Sequence variants of a minibinder against a PPC domain-containing protein

The starting design is a 93-residue minibinder that rests its second and third helices, and the loop between them, against a PPC domain-containing protein from Bilateria. All structures and binding outcomes described here come from computation, not experiment.

Target sequence: MAESALKVFPMRLTPGMELRTSLQDFVREKGLKAPFVMTCCGSVTKITLRFAQKPDGGINDIKTFNEHFEITSLVGTFSSELLEGCECHLHITLGRADGSTLSGHLVGDAIIFTTAEVVLGECTDAVFTREFDEATGFDELVVKPRKD

Starting design: VEGMTDEQLISRAYQLAANATEGTVAEFKALLEEYKEHRSARERAAGASGRNGTSNTPEELRALHRDERQRQASHQFALGLQRYRREEARRQQ

Co-folded model of the target and the binder:
Amino acid sequence: MAESALKVFPMRLTPGMELRTSLQDFVREKGLKAPFVMTCCGSVTKITLRFAQKPDGGINDIKTFNEHFEITSLVGTFSSELLEGCECHLHITLGRADGSTLSGHLVGDAIIFTTAEVVLGECTDAVFTREFDEATGFDELVVKPRKD
Amino acid sequence: VEGMTDEQLISRAYQLAANATEGTVAEFKALLEEYKEHRSARERAAGASGRNGTSNTPEELRALHRDERQRQASHQFALGLQRYRREEARRQQ
């Protein structure tokens, strides 16, 4: 496991922007190799989530919700290979109007209502890649030292 | 795997998961890589047409559900391979 310095990128997303793809575009434009979400707060008018895998199998549920939410947490990483179809791995927790919470893997449709205040971190001495893991069956995070 | 549709890739992945062995790992990885390329192409097409930053169309939602079926197939493959490796280790004692 490599130690790394940190560079930070604060930004604001404005009404009507979609959260996931806006962050992906930023990562691509800046050429970030090991980015992660340090903080995100704001509000959305819509969301599409994938929920936790059931212990006994079955297809994970993907649902779209058309309601207003407070963004209370967004965490995760982006692969340095986004242009080759590797996806970001982001989990989000949302507050509903009645104060209850809704959480899951952020798939998309997270349409900014008024603002999202975001700080991305970049591990400047690392590269995030995804490699097939035979134990899980998924492409899992591999943290590599940066050669440059 | 060249020329296969998402549905064909997913169907084959489930077949491999049902009979996972050391001999199937390379084919499964090839299916996964091709599926990832299809997903990447969808994201590039969405960006090129100005769809980044917008809600998913019905077809985009159907593609997300296909992605989940692929994830399930991958998990099942891992479980099957794990079972195969345990049995193989017993035979070698």
């Amino acid at each position: 496991m490599a130690e790394s310095a940190l560079k930070v990128f604060p930004m604001r997303l404005t009404p009507g922007m979609e959260l996931r793809t806006s962050l992906q575009d930023f990562v691509r434009e800046k050429g970030l190799k090991a980015p992660f979400v340090m903080t995100c707060c704001g509000s959305v008018t819509k969301i599409t989530l994938r929920f936790a895998q059931k212990p006994d199998g079955g297809i994970n549920d993907i649902k779209t919700f058309n309601e207003h939410f407070e963004i209370t947490s967004l965490v995760g990483t982006f692969s340095s290979e986004l242009l080759e179809g590797c996806e970001c791995h982001l989990h989000i927790t949302l507050g509903r109007a009645d104060g209850s919470t809704l959480s899951g893997h952020l798939v998309g449709d997270a349409i900014i209502f008024t603002t999202a205040e975001v700080v991305l971190g970049e591990c400047t001495d690392a590269v995030f890649t995804r490699e097939f893991d035979e134990a899980t069956g998924f492409d899992e995070l591999v943290v590599k030292p940066r050669k440059d | 795997v060249e020329g296969m549709t998402d549905e064909q890739l997913i169907s084959r992945a489930y077949q491999l998961a049902a009979n996972a062995t050391e001999g199937t790992v390379a084919e499964f990885k090839a299916l996964l890589e091709e599926y990832k390329e299809h997903r990447s192409a969808r994201e590039r097409a969405a960006g090129a047409s100005g769809r980044n930053g917008t809600s998913n169309t019905p077809e985009e939602l159907r593609a997300l559900h296909r992605d989940e079926r692929q994830r399930q197939a991958s998990h099942q493959f891992a479980l099957g391979l794990q079972r195969y490796r345990r049995e193989e280790a017993r035979r070698q004692q």

On helix 2, binder Phe28, Lys29 and Leu32 gather around target Phe132, while binder Lys36 and Glu43 form salt bridges with target Asp139 and Arg20, respectively. The loop hydrogen-bonds to target Thr21, Asp25, Lys46 and Asp109. Helix 3 runs past target Val107, Ile62, Arg50 and Ile59 to the target segment from Glu134 to Phe138. Each design below adds one binder mutation to the baseline, meaning the best design up to that point.

Design 1. R39V, in helix 2, is predicted to destabilize the complex relative to the starting design. Binder Arg39 only grazes target Glu87, yet with valine in its place the binder cannot be positioned reliably. So light a contact does not explain the result, although losing a positive charge near an acidic residue, or placing a β-branched side chain in a helix, may contribute. Arginine is retained.

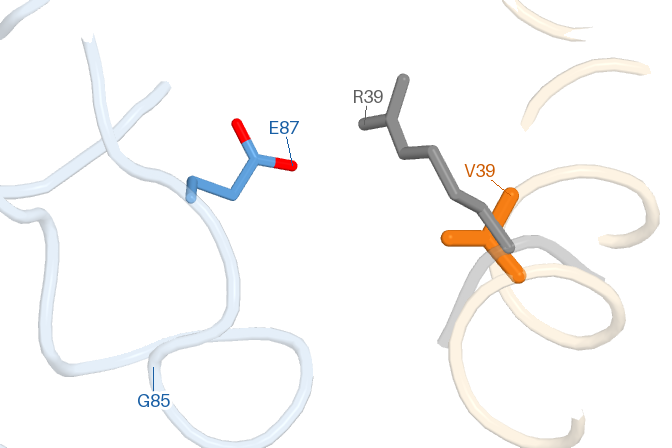
R39V beside target Gly85 and Glu87, with the old side chain in gray, the new one in orange and target residues in blue. The close-ups each come from a single predicted structure, whose polar contacts are dashed; the discussion ignores those that don't recur across predictions.

Design 2. With R71V, in helix 3, predicted affinity is far lower, and the mutation is dropped. Binder Arg71 lies against target Phe138 and Arg50, despite sharing the latter's positive charge. The valine design yields no dependable model of the complex. Valine is short and branches next to the backbone, so it may both fall short of the aromatic ring and suit the helix poorly.

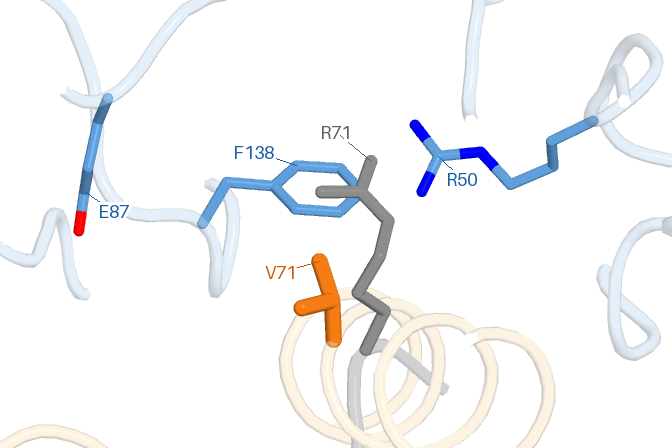
R71V with target Arg50, Glu87 and Phe138.

Design 3. E68P, also in helix 3, is predicted to be harmful. Binder Glu68 forms a salt bridge with target Arg50 and packs against both that residue and target Ile62; with proline, the binder's placement becomes uncertain. Proline removes the complementary charge and lacks the amide hydrogen that a helix uses for backbone hydrogen bonding. Either could account for the loss, and the baseline is unchanged.

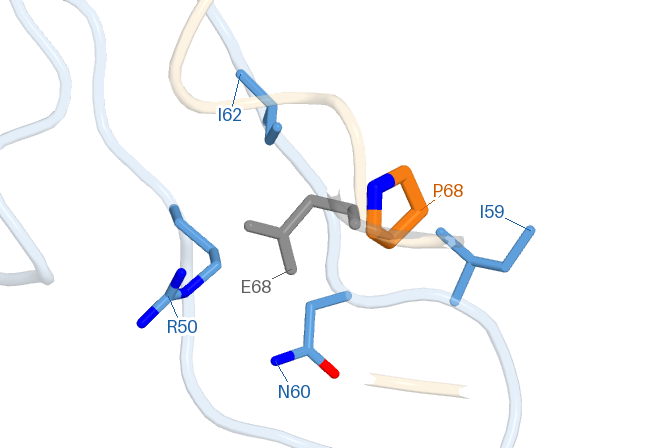
E68P laid onto the earlier design's pose, with target Arg50, Ile59, Asn60 and Ile62.

Design 4. Q72H, one turn further along helix 3, is predicted to stabilize the complex. Binder Gln72 rests on target Ile59 alone. Histidine keeps that contact, extends it to target Gly58 and hydrogen-bonds to the backbone of target Gly57. Glycines leave the main chain of this target loop accessible, which plausibly suits a flat ring carrying its own hydrogen-bonding groups. Q72H is carried forward in the new baseline.

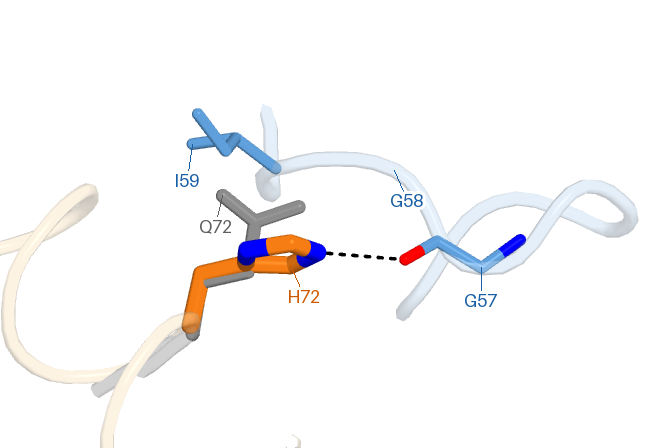
Q72H beside target Gly57, Gly58 and Ile59.

Design 5. The loop mutation N56A is predicted to be harmless but brings no gain. In the current baseline, binder Asn56 only brushes target Asp109, and alanine makes similarly faint contact with target Lys46 and Asp109. Elsewhere, binder Arg44 comes to lie against target Glu84. The asparagine amide appears to contribute little in this setting, and the mutation is not adopted.

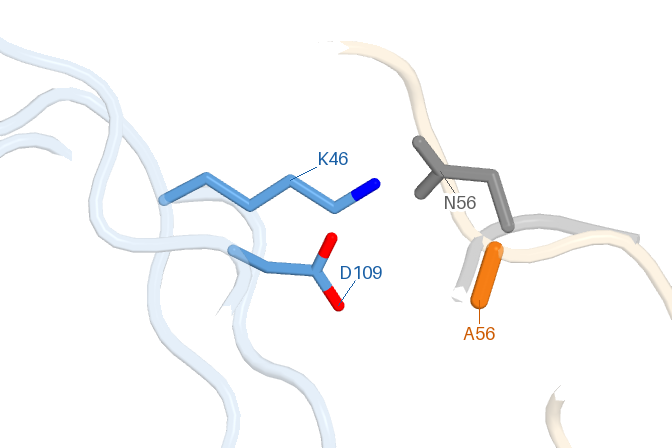
N56A with target Lys46 and Asp109.

Design 6. Predicted binding is much weaker with K36M, in helix 2. Binder Lys36 forms a salt bridge with target Asp139, and the methionine design finds no well-defined position on the target. Methionine is similar to lysine in length and is comfortable in helices, which suggests that the missing positive charge is what matters. Lysine stays.

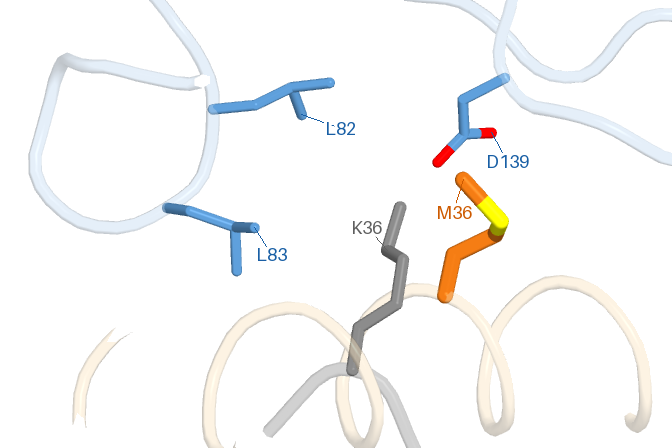
K36M laid onto the earlier design's pose, with target Leu82, Leu83 and Asp139.

Design 7. G47R, late in helix 2, scores far above the baseline. Binder Gly47 has no consistent contact with the target. Arginine reaches across to a target helix, where it packs against Thr21, hydrogen-bonds to Gln24 and forms a salt bridge with Asp25. It also approaches the positive charge of target Arg28, but the new interactions apparently outweigh any repulsion. G47R joins Q72H in the baseline.

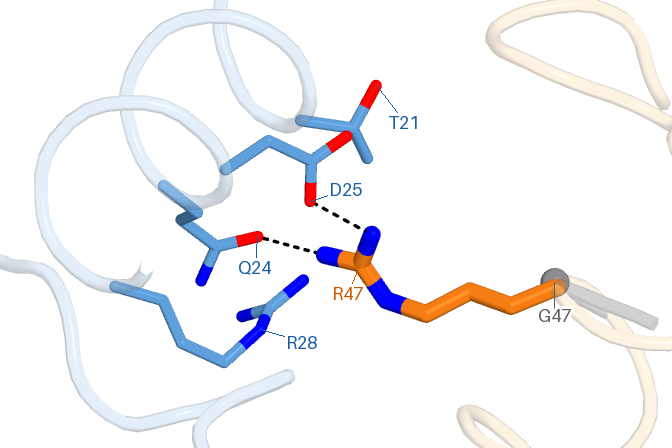
G47R with target Thr21, Gln24, Asp25 and Arg28.

Design 8. S74Y, in helix 3, lowers predicted affinity and is not kept. Binder Ser74 sits closely against target Gly137 and Phe138, whereas tyrosine retains only a glancing contact with Gly137. Binder Phe77 also leaves target Phe132, and binder Arg47 trades its salt bridge with target Asp25 for one with target Glu84. The helix probably passes too near the target here to accommodate a large ring without disturbing other contacts.

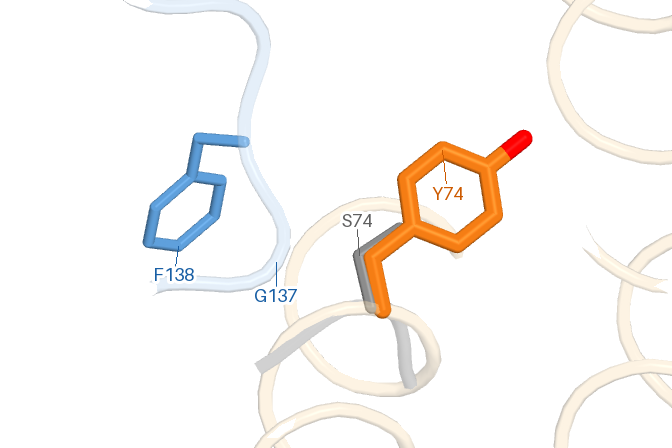
S74Y beside target Gly137 and Phe138.

Design 9. Q76I, in helix 3, is predicted to destabilize the complex severely. Binder Gln76 makes only marginal contact with target Gly57, and isoleucine has no persistent partner. The binder shifts as a whole, separating its Ser74 from target Phe138 and its Phe77 from target Phe132. The local contacts do not explain so large an effect, which may be indirect. The baseline keeps glutamine.

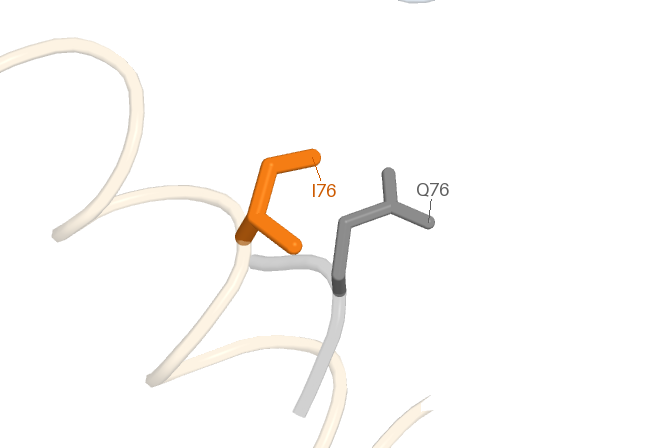
Q76I with the old binder laid onto the new pose and no target residue near enough to draw.

Design 10. The charge reversal E43R, in helix 2, scores below the baseline. Binder Glu43 pairs with target Arg20; arginine instead lies along target Glu84 and forms a salt bridge with target Glu87. Binder Asn56 gains contact with target Asp109, while helix 3 loses packing against target Phe132 and Phe138. The replacement salt bridge seems not to make up for the original pairing and the accompanying rearrangement, and glutamate is retained.

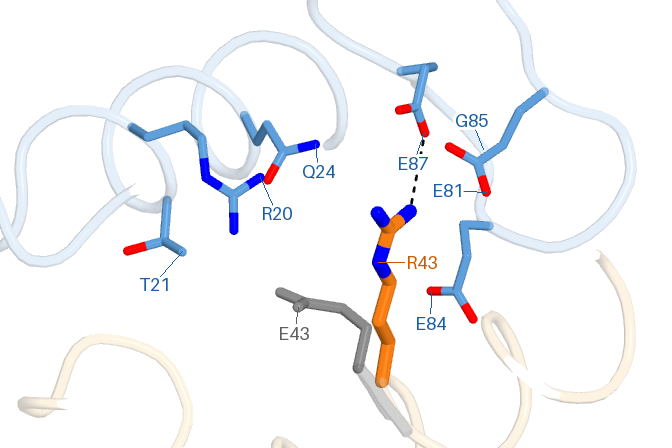
E43R among target residues including Arg20, Glu84 and Glu87.

Design 11. Q82F, toward the end of helix 3, is predicted to be very harmful. Binder Gln82 only skims target Ala135 in the baseline, but no trustworthy arrangement of the complex emerges with phenylalanine. A bulky nonpolar ring may fit poorly beside this target loop, though the original contact is too slight to establish a cause. The mutation is discarded.

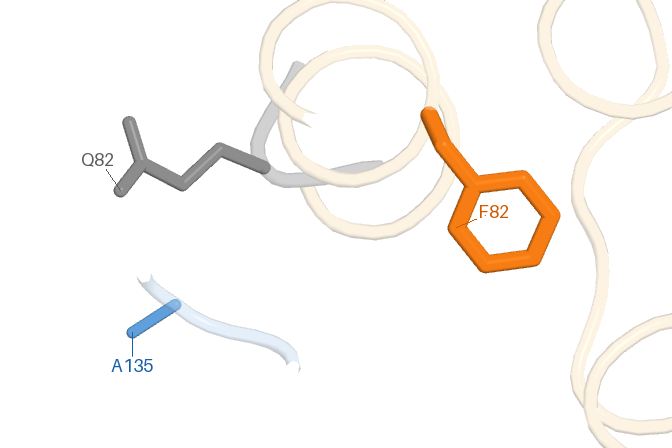
Q82F laid onto the earlier design's pose, with target Ala135.

Design 12. N52G, in the loop, leaves predicted affinity about the same. Binder Asn52 lies at the edge of contact with target Gly16, Glu18 and Thr21, and glycine stays loosely near the last two. Binder Ser55 gains a hydrogen bond to target Asp109, with no net benefit. The asparagine side chain appears dispensable, but the baseline does not change.

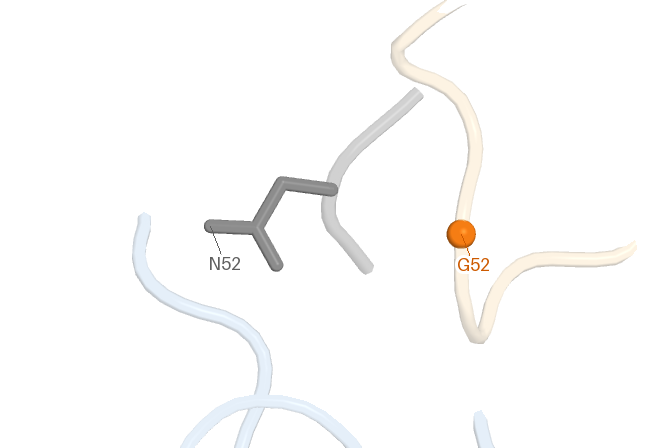
N52G with the old binder laid onto the new pose and no target residue near enough to draw.

Design 13. N52A, at the same position, gives stronger predicted binding. Alanine replaces the loose contacts of asparagine with direct packing against target Thr21. Since glycine makes no difference, the gain probably comes from what alanine supplies rather than from removal of the amide: a methyl group that fits against threonine, and perhaps a firmer loop than glycine allows. N52A is carried forward with G47R and Q72H.

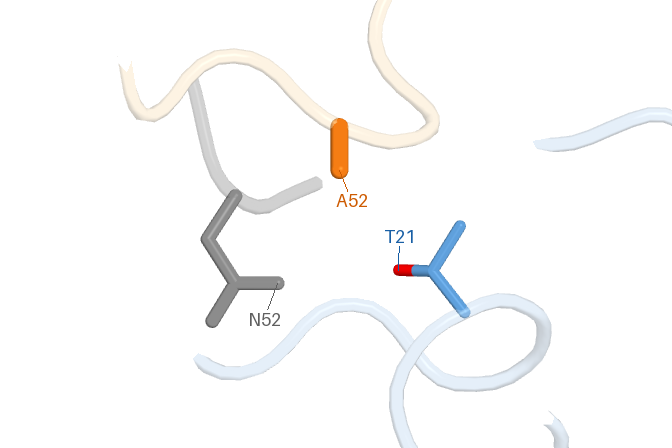
N52A beside target Thr21.

Design 14. With V25R, early in helix 2, predicted affinity is lower. Binder Val25 scarcely reaches target Glu134, whereas arginine forms a salt bridge with it, and binder Asn56 gains hydrogen bonds to target Asp109. However, binder Lys29 loses its packing against target Phe132, as does binder Arg47 against target Thr21. These losses may cost more than the new polar contacts return. Valine is kept.

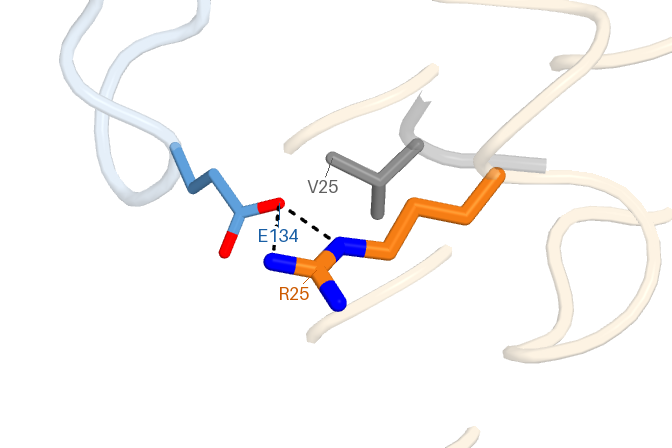
V25R with target Glu134.

Design 15. E43T, in helix 2, scores far below the baseline and is rejected. The salt bridge from binder Glu43 to target Arg20 disappears, leaving threonine in faint contact with target Glu84. Binder Asn56 gains contact with target Asp109, but binder Arg47 loses its hold on target Thr21 and Gln24. Both replacements at this position give up the pairing with target Arg20 and both fare worse, which points to a preference for an acidic side chain.

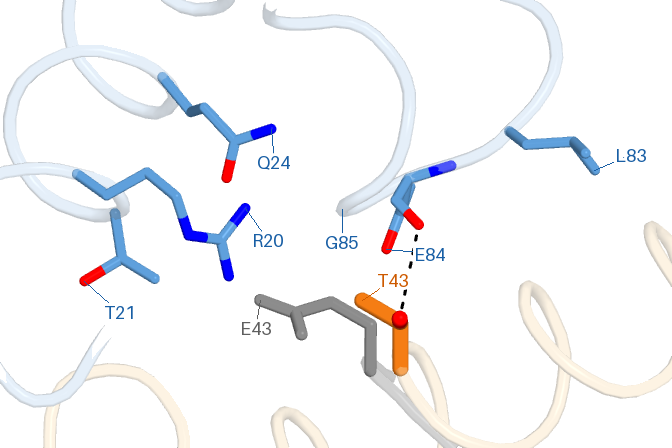
E43T among target residues including Arg20, Thr21, Gln24 and Glu84.

Design 16. H72T, in helix 3, weakens predicted binding. Threonine loses the histidine's hydrogen bond to target Gly57 and its packing against target Gly58, and hardly meets target Ile59. Binder Glu68 picks up contact with that isoleucine, while binder Ser74 parts from target Phe138. Threonine is probably too short to span the gap to the target loop, and histidine remains in the baseline.

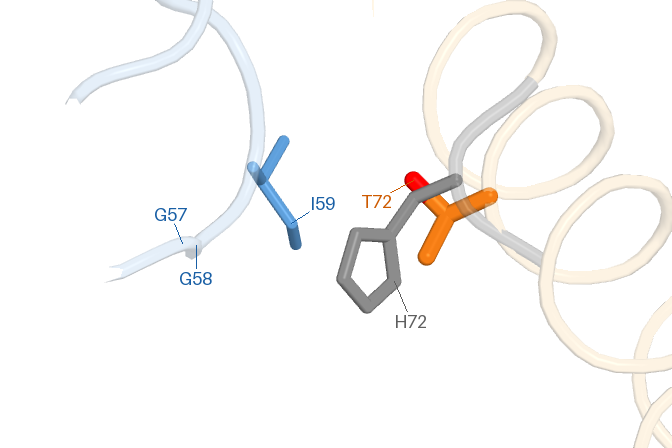
H72T beside target Gly57, Gly58 and Ile59.

Design 17. R71L, in helix 3, scores about level with the baseline. Leucine preserves the packing against target Phe138 and gives up both the contact with target Arg50 and the like-charge approach to it. Elsewhere, binder Glu43 gains contact with target Glu84, and binder Arg47 loses its hydrogen bond to target Gln24. Read alongside R71V, made on an earlier baseline, this suggests that reach and helix compatibility matter more here than charge. The mutation is not adopted.

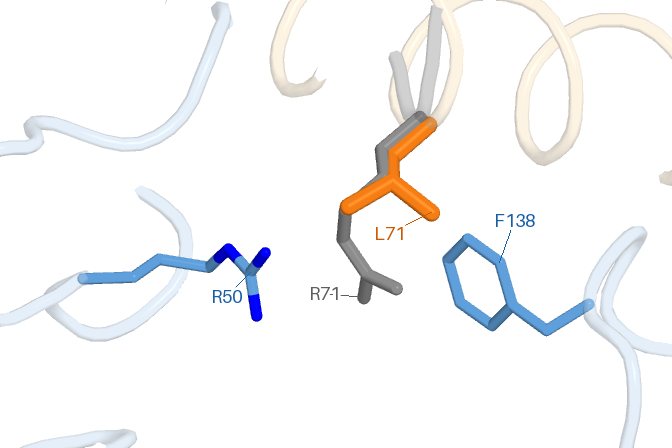
R71L with target Arg50 and Phe138.

The best design overall is design 13, which combines G47R, N52A and Q72H. Its predicted affinity is far higher than that of the starting design, and its interface is modelled with confidence.

Final design: VEGMTDEQLISRAYQLAANATEGTVAEFKALLEEYKEHRSARERAARASGRAGTSNTPEELRALHRDERQRHASHQFALGLQRYRREEARRQQ

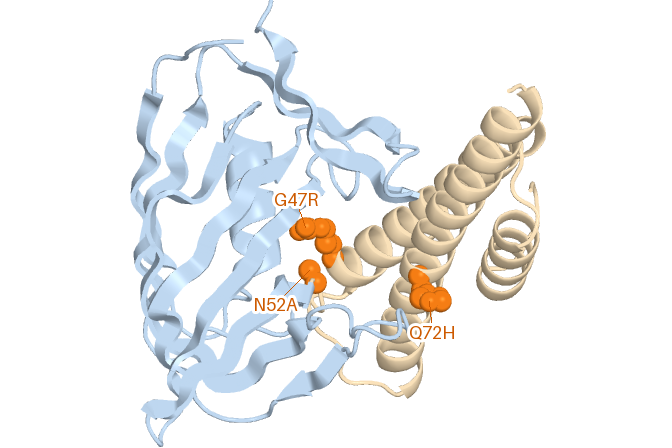
The final complex, with the target in pale blue, the binder in pale orange and the side chains that differ from the start as orange spheres.

Along helix 2, the predictions favor charges matched to the target: binder Lys36 opposite target Asp139, binder Glu43 opposite target Arg20, and binder Arg47 reaching target Asp25 and its neighbors. They also favor keeping binder Arg39, which pairs with target Glu87 in the final model. Binder Phe28, Lys29 and Leu32 cover target Phe132, although no mutation tests them. In the loop, alanine is preferred at binder position 52, against target Thr21, while position 56 tolerates the loss of its amide.

Along helix 3, the predictions favor binder Glu68 against target Arg50, and binder His72 against the target loop from Gly57 to Ile59. Binder position 71 appears to need a side chain that reaches target Phe138, with arginine or leucine serving, and position 74 does better with small serine than with tyrosine. The binder glutamines at 76 and 82 are best retained despite their light contacts; the latter hydrogen-bonds to the backbone of target Ala135 in the final model. The predictions disfavor removing matched charges, placing proline or β-branched residues at the helical positions where they were tried, adding aromatic bulk at binder positions 74 or 82, and gaining a salt bridge at the expense of existing packing.